# Refining a minibinder against a DPANN NUDIX hydrolase

The target is a NUDIX hydrolase from the DPANN group, possibly a single domain of it, and the binder is a 94-residue miniprotein. All structures and reported effects on binding come from computation, not experiment.

Target: MNPIKWIPGKEYKRIFGQVPRVTADLVILNNKREVLLSKRDIPPHAGSWHLPGGMVRRGERVAQAALRIGKAETGLKIKLENCAGLFDSPNRVPRMHDITLVFRAKIIGGKVKGSWQGQEMRFFNTRKLPRMFFEHNKEVEITNKRSAGKQGQFYWKD

Starting design: SDIEFDESDFSENVREALREIAREIKSAVRSGITEVFSVRIFGIDDDIVELLAEALQEMISKVDFNVTVFIYEEDDYYKINVEISKKDEDEDED

Predicted structure:
């Protein structure tokens, strides 16, 4: 079994220049209902804040991807409360189309752990968000809506 | 046993990333725990990533745990996602 799985960047761009990526973003809330954000330290939009997120892998259930991403990106053990919706982002970055599942989650263990490379993470009041990366403020918004058993919401932007 | 890798072909930022990966793997193995983490590496291309993948494969080949590594390009960097678990992972088997 090959334990190293990678797609060369040229092949990656060829594939995802033709089909969308499936990703998951996490709205992780503490007991004060504040959302965990990470500060972007590179262009584009350096200094903006973003949700922890990542790609769903082939053969991985979307909920398991969300749990993996939470642990890998934040060091936290989380419990998923719901999938709040799907964002269709055909122009998120040049040549990339993302279909993103947005999960609301609560913390059940661990401590927030940035990378050894100094990436800053903080909790923010969801009503007083800092400058957000792209549409991540809207992703937070859809998790704030009361959903009395309704399934997720979709955000569509031309 | 110690986890080692050949650093000779790498810039310092790549070597630092490899040392961090080795430390995290060693810590998880010593503690007998499942661990998932990621590392970013800037300023490399596919040629270096190929060498990096070979070094990672050598590094983990002597670890008596399941170690899976995913490498992908994101924005202006490569992200290395590492998952570590015991070979007899929690399954519905006794």
């Amino acid at each position: 079994m090959n334990p190293i799985k990678w797609i060369p960047g040229k092949e990656y761009k060829r594939i995802f220049g033709q089909v969308p990526r499936v990703t998951a973003d996490l709205v992780i809330l503490n007991n004060k209902r504040e959302v965990l954000l990470s500060k972007r330290d590179i262009p584009p939009h350096a200094g903006s804040w973003h949700l922890p997120g990542g790609m769903v892998r082939r053969g991985e259930r979307v909920a398991q991807a969300a749990l993996r991403i939470g642990k890998a990106e934040t060091g936290l053990k989380i419990k998923l409360e719901n999938c709040a919706g799907l964002f269709d982002s055909p122009n998120r970055v040049p040549r990339m189309h993302d279909i993103t599942l947005v999960f609301r989650a609560k913390i059940i263990g661990g401590k927030v752990k940035g990378s050894w490379q100094g990436q800053e993470m903080r909790f923010f009041n969801t009503r007083k968000l800092p400058r957000m990366f792209f549409e991540h403020n809207k992703e937070v918004e859809i998790t704030n809506k009361r959903s009395a058993g309704k399934q997720g919401q979709f955000y569509w932007k031309d | 046993s110690d986890i080692e890798f050949d650093e000779s072909d790498f810039s310092e930022n790549v070597r630092e990333a490899l040392r961090e990966i080795a430390r995290e793997i060693k810590s998880a193995v010593r503690s007998g725990i499942t661990e998932v983490f990621s590392v970013r590496i800037f300023g490399i291309d596919d040629d270096i990533v190929e060498l990096l993948a070979e070094a990672l494969q050598e590094m983990i080949s002597k670890v008596d745990f399941n170690v899976t590594v995913f490498i992908y390009e994101e924005d202006d960097y490569y992200k290395i996602n590492v998952e570590i678990s015991k070979k007899d992972e929690d399954e519905d088997e006794d």

The binder's strand 2 pairs with the target's N-terminal segment through the backbone of binder Val69 and Ile71, while helix 2 lies against target Pro3, Ile4 and Trp6. Strand 1 reaches target Lys71 to Glu73, and helix 1 meets target Trp116. Substitutions are always in the binder, and each variant is built on the running best and compared with it.

## 1. E74W

With E74W, predicted affinity rises. Glu74, on strand 2, has no lasting contact, whereas tryptophan rests against target Arg21, Thr23, Gly54 and Met55. Binder Tyr72 also gains target Tyr12. The broad indole probably covers surface that glutamate leaves unused. This variant becomes the running best.

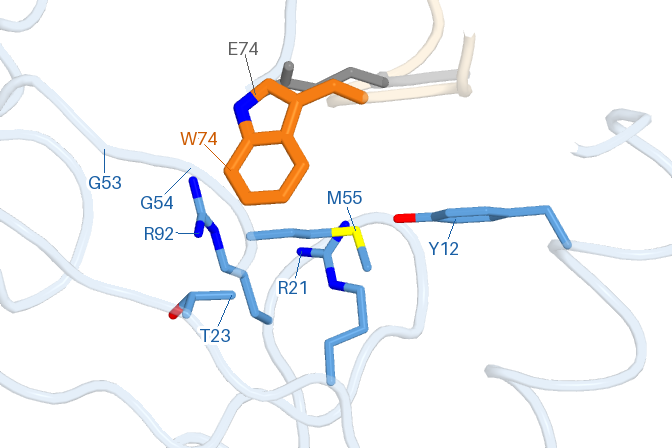
E74W near target Arg21, Thr23, Gly54 and Met55, with the old side chain gray, the new one orange and target residues blue. Throughout, dashed lines are the polar contacts of just the one model drawn; the discussion ignores those that don't recur across predictions.

## 2. E20R

E20R leaves predicted affinity essentially unchanged. On helix 1, Glu20 leans against target Trp116, while arginine only grazes target Gln117. Reversing the charge seems to matter little here, and the running best stands.

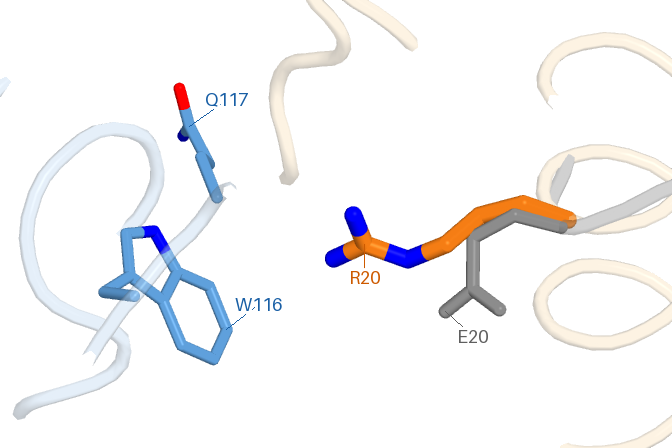
E20R beside target Trp116 and Gln117.

## 3. F42Y + E73L

The score is about level for F42Y + E73L. Loop residue 42 loosens its contact with target Ile42. On strand 2, leucine gives up Glu73's salt bridge to target Lys13, but lies against that lysine and keeps the backbone hydrogen bond to target Tyr12. Nonpolar contact may offset the lost charge pair. Neither substitution is kept.

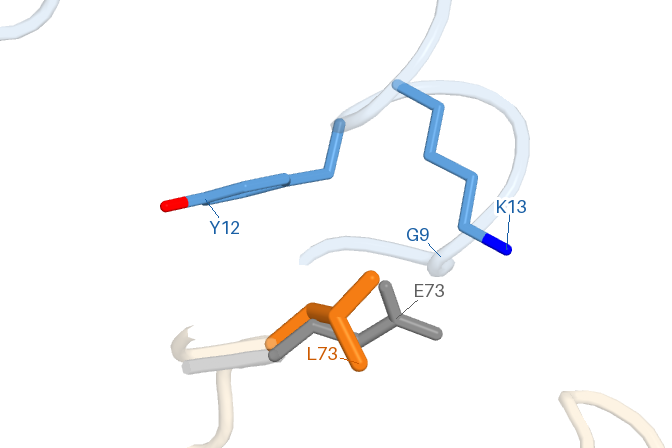
E73L with target Gly9, Tyr12 and Lys13.

## 4. E35D + F70G

The modelled interface deteriorates sharply with E35D + F70G. Residue 35, on strand 1, is marginal either way. Phe70, on strand 2, contacts target Lys5, Ile7 and Arg57, while glycine merely brushes Lys5. Losing the ring and making a paired strand more flexible is the likelier cause, though the pair is not separated.

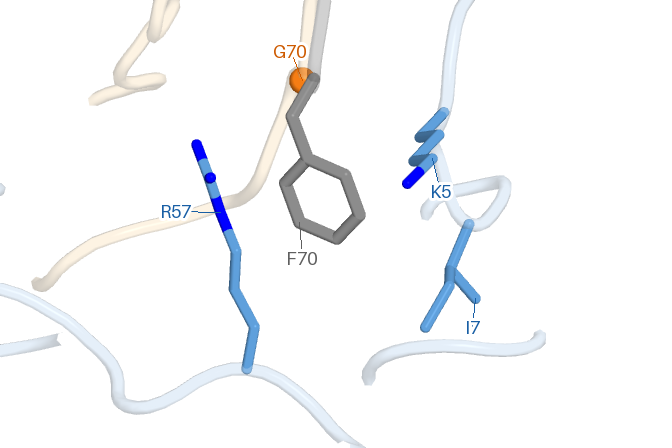
F70G with target Lys5, Ile7 and Arg57.

## 5. E20R + E24N

Predicted affinity is higher with E20R + E24N, both on helix 1. Arg20 trades target Trp116 for Gln117, and Asn24 hydrogen-bonds to that glutamine, where Glu24 had no stable partner. Binder Phe37 also settles against it. Since E20R alone was neutral, the gain appears to need Asn24, by itself or with the arginine. Both are carried forward.

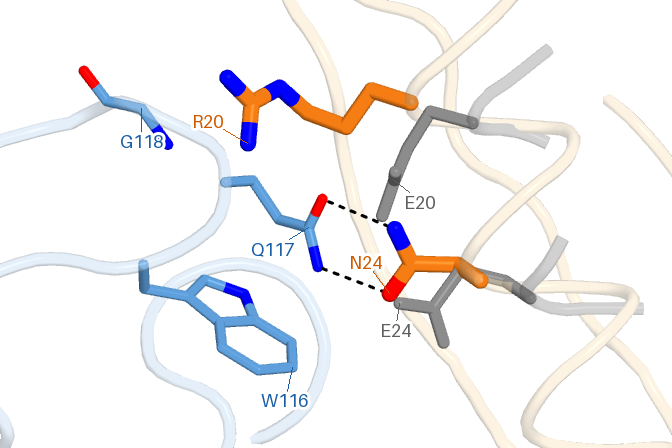
E20R and E24N beside target Trp116, Gln117 and Gly118.

## 6. E73H

E73H is far inferior by the score. Histidine retains the contacts with target Gly9 and Tyr12 but loses the Lys13 salt bridge, and binder Arg20 and Asn24 release target Gln117. Leucine also lacked the bridge in variant 3 without an evident penalty, so a poorly fitting ring may contribute.

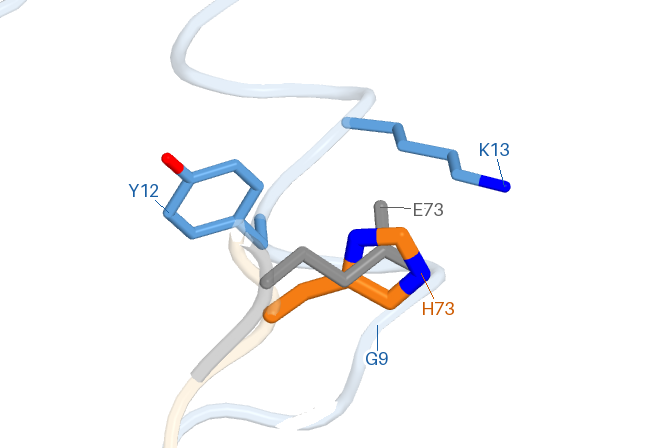
E73H with target Gly9, Tyr12 and Lys13.

## 7. V39M

Predicted affinity falls with V39M. Either side chain at this strand 1 position only skims target Gln117, but binder Arg20, Asn24 and Phe37 all lose their hold on it. The longer methionine may disturb its neighbors' arrangement.

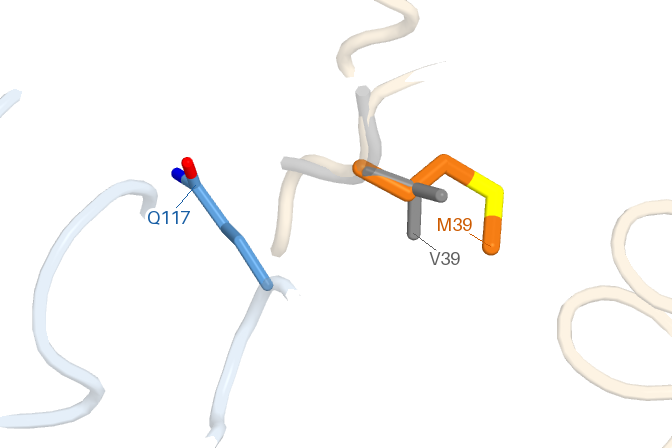
V39M near target Gln117.

## 8. L56Y + D75Q

By the model, L56Y + D75Q is much less likely to bind. Residue 56, on helix 2, stays at the fringe of target Ile4. In the loop after strand 2, Gln75 keeps the backbone hydrogen bond to target Arg40 and gains Val93, but forfeits Asp75's salt bridge to Arg92. The lost charge, or strain from tyrosine within the binder, could be responsible.

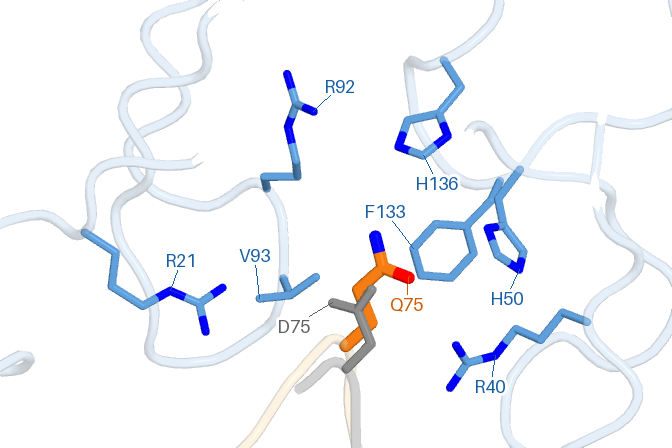
D75Q among target Arg40, Arg92, Val93 and Phe133.

## 9. F37L

F37L lowers predicted affinity. Phe37, on strand 1, spans target Trp116 and Gln117, while leucine reaches only the glutamine. Binder Trp74 also loses target Gly53. The larger aromatic side chain seems better suited to this target loop.

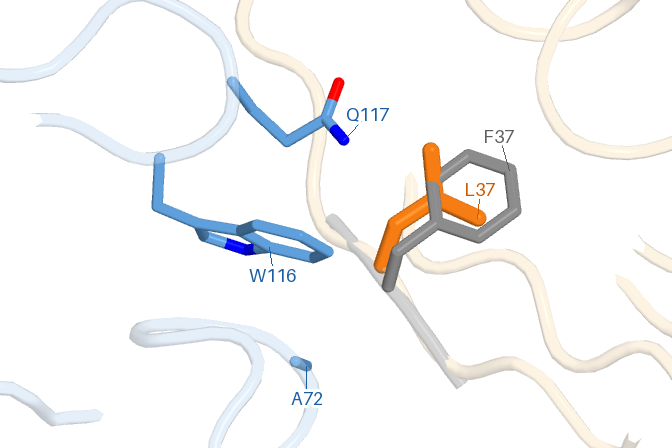
F37L with target Ala72, Trp116 and Gln117.

## 10. F65H + W74E

The modelled interface deteriorates with F65H + W74E. Loop residue 65 has no persistent target contact in either form. Glu74 forms a salt bridge with target Arg21 but surrenders the tryptophan's broad coverage. Read alongside variant 1, this suggests that covering the patch is worth more than pairing with its charge.

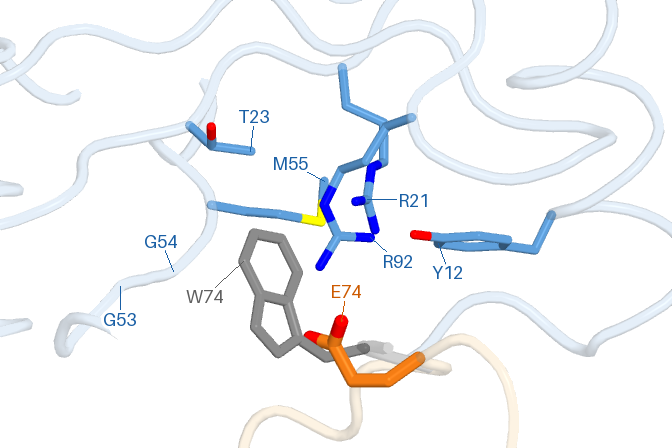
W74E with target Arg21, Thr23, Gly53, Gly54 and Met55.

## 11. V36L + N81T

V36L + N81T is superior by the score. On strand 1, Val36 meets only target Ala72, while leucine also reaches Arg68 and Lys71, plausibly along their nonpolar stems. Residue 81, on strand 3, touches the target lightly before and after. Leucine offers the more visible explanation, but neither substitution is tested alone. The pair joins the running best.

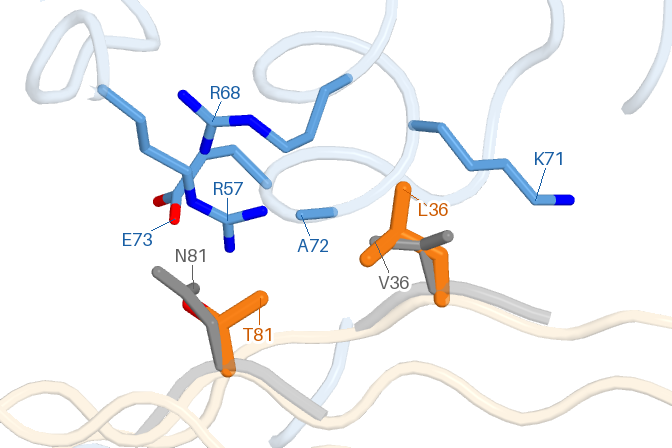
V36L and N81T with target Arg57, Arg68, Lys71, Ala72 and Glu73.

## 12. E73Y

Predicted affinity is lower with E73Y. Tyrosine lies against target Gly9, Tyr12 and Lys13 but cannot form the salt bridge. Next door, binder Trp74 loses target Gly53 and binder Asp75 loses its backbone bond to target Arg40, suggesting that the ring unsettles this stretch.

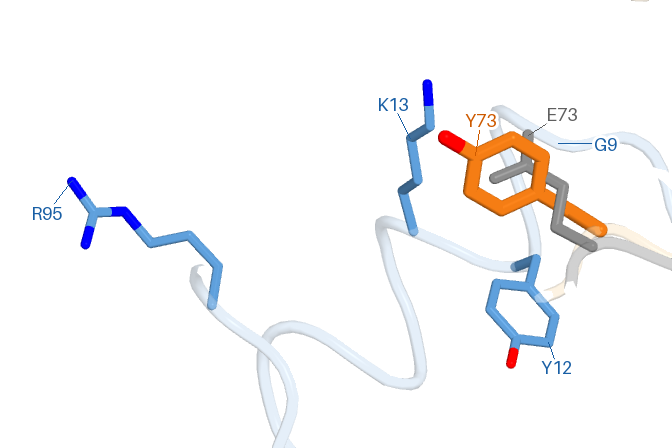
E73Y with target Gly9, Tyr12, Lys13 and Arg95.

## 13. R20F

With R20F, predicted affinity falls. Phenylalanine contacts target Trp116 instead of Gln117. Meanwhile, binder Asn24 loses its hydrogen bond and binder Phe37 parts from both residues. The new aromatic contact apparently fails to repay the disruption around it.

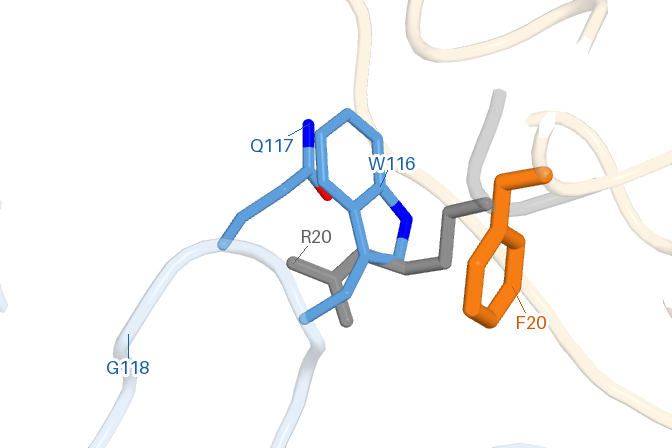
R20F beside target Trp116, Gln117 and Gly118.

## 14. S1G + V49M

S1G + V49M makes no appreciable difference to the score. Residue 1 stays clear of the target, and on helix 2, methionine rests against target Trp6 as valine does. The extra length finds no new partner, and the running best is unchanged.

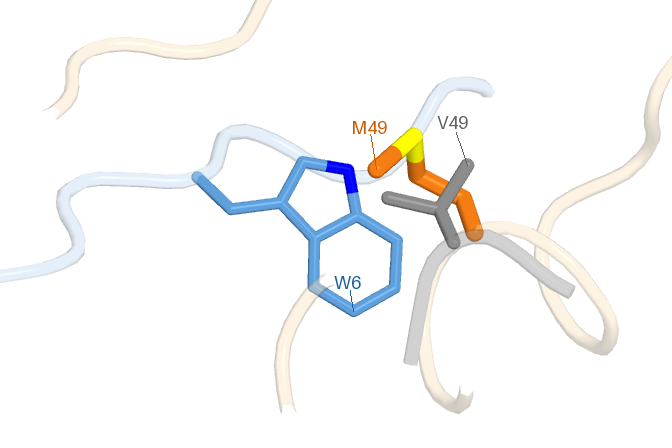
V49M against target Trp6.

## 15. E73Y + D75I

The model rates E73Y + D75I less likely to bind. Tyr73 again lacks the salt bridge to target Lys13. Ile75 exchanges the one to target Arg92 for nonpolar contact with Val93 and Phe133. E73Y is unfavorable alone, so isoleucine's own effect is unclear, but it provides no rescue.

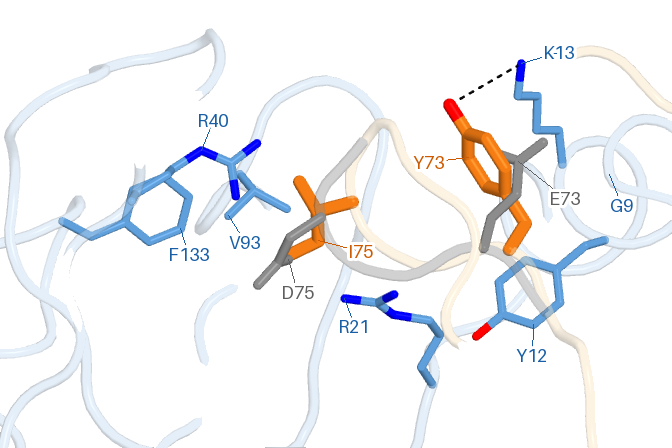
E73Y and D75I with target Tyr12, Lys13, Arg40, Val93 and Phe133.

## 16. V69I + E73Y

V69I + E73Y is inferior by the score. Ile69 preserves valine's backbone pairing with target Pro3 and Lys5 and its contact with Ile4. Tyr73 now hydrogen-bonds to target Lys13 in place of the salt bridge, while binder Tyr72 loses target Ile7 and Tyr12. The result fits the cost already seen for E73Y.

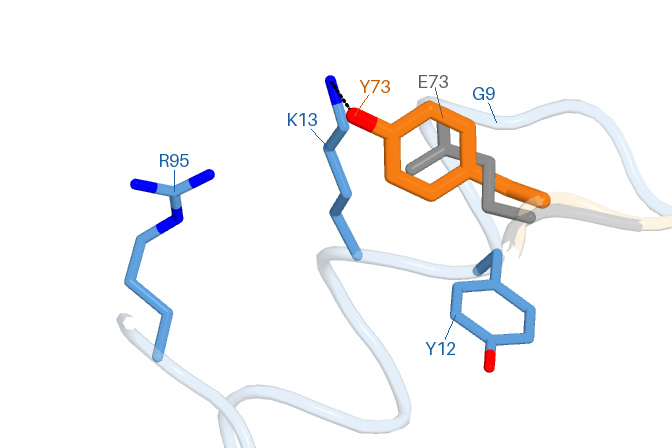
E73Y with target Gly9, Tyr12, Lys13 and Arg95.

## 17. S38T + Y72P

Predicted affinity falls steeply with S38T + Y72P. On strand 1, Thr38 keeps the backbone pairing with target Ala72 but drops serine's hydrogen bond to target Glu73. Pro72 abandons tyrosine's contacts with target Ile7, Tyr12 and Met55, and binder Ile71 loses its backbone bond to Ile7. Proline lacks an amide hydrogen and tends to distort strands, making it the likelier, though unproven, cause.

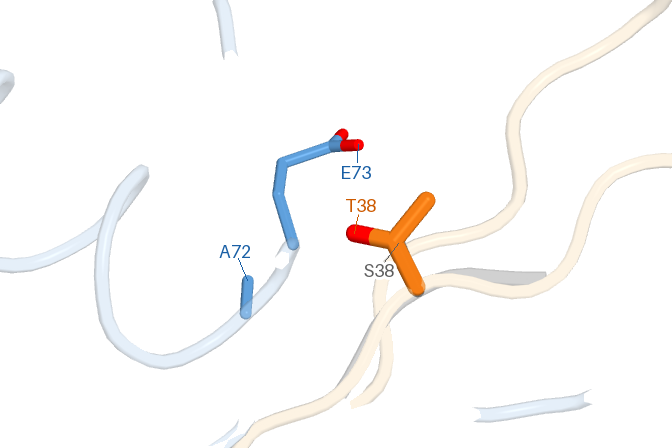
S38T beside target Ala72 and Glu73.

## The resulting design

The best design overall is variant 11, carrying E20R + E24N + V36L + E74W + N81T. Its predicted affinity is far higher than the starting design's, and its interface is modelled with confidence.

Final design: SDIEFDESDFSENVREALRRIARNIKSAVRSGITELFSVRIFGIDDDIVELLAEALQEMISKVDFNVTVFIYEWDDYYKITVEISKKDEDEDED

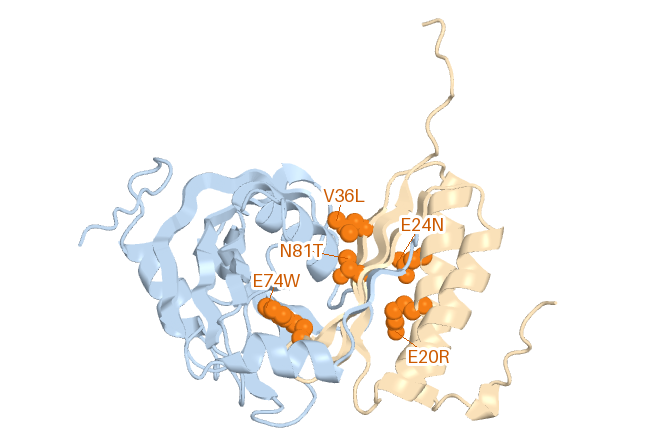
The final complex, with the target pale blue, the binder pale orange and side chains that differ from the start as orange spheres.

## What this target wants

The predictions favor an intact strand 2, with binder Val69 and Ile71 paired to the target's N-terminal backbone and aromatic side chains at 70 and 72. Helix 2 supports it by covering target Trp6, where valine or methionine at binder position 49 appears adequate. The clearest single gain is tryptophan at 74, over target Arg21, Thr23 and Gly53 to Met55.

Around target Trp116 and Gln117, the model prefers binder Phe37 together with Arg20 and the hydrogen-bonding Asn24. Against the target helix bearing Arg68 to Ala72, it favors binder Leu36, tested only with Thr81.

Binder Glu73 and Asp75, which pair with target Lys13 and Arg92, are the safest choices at their positions, although leucine at 73 is tolerated in one combination. The predictions argue against histidine or tyrosine at 73, phenylalanine at 20, leucine at 37 and methionine at 39. On the evidence of paired substitutions, glycine at 70 and proline at 72 are also best avoided.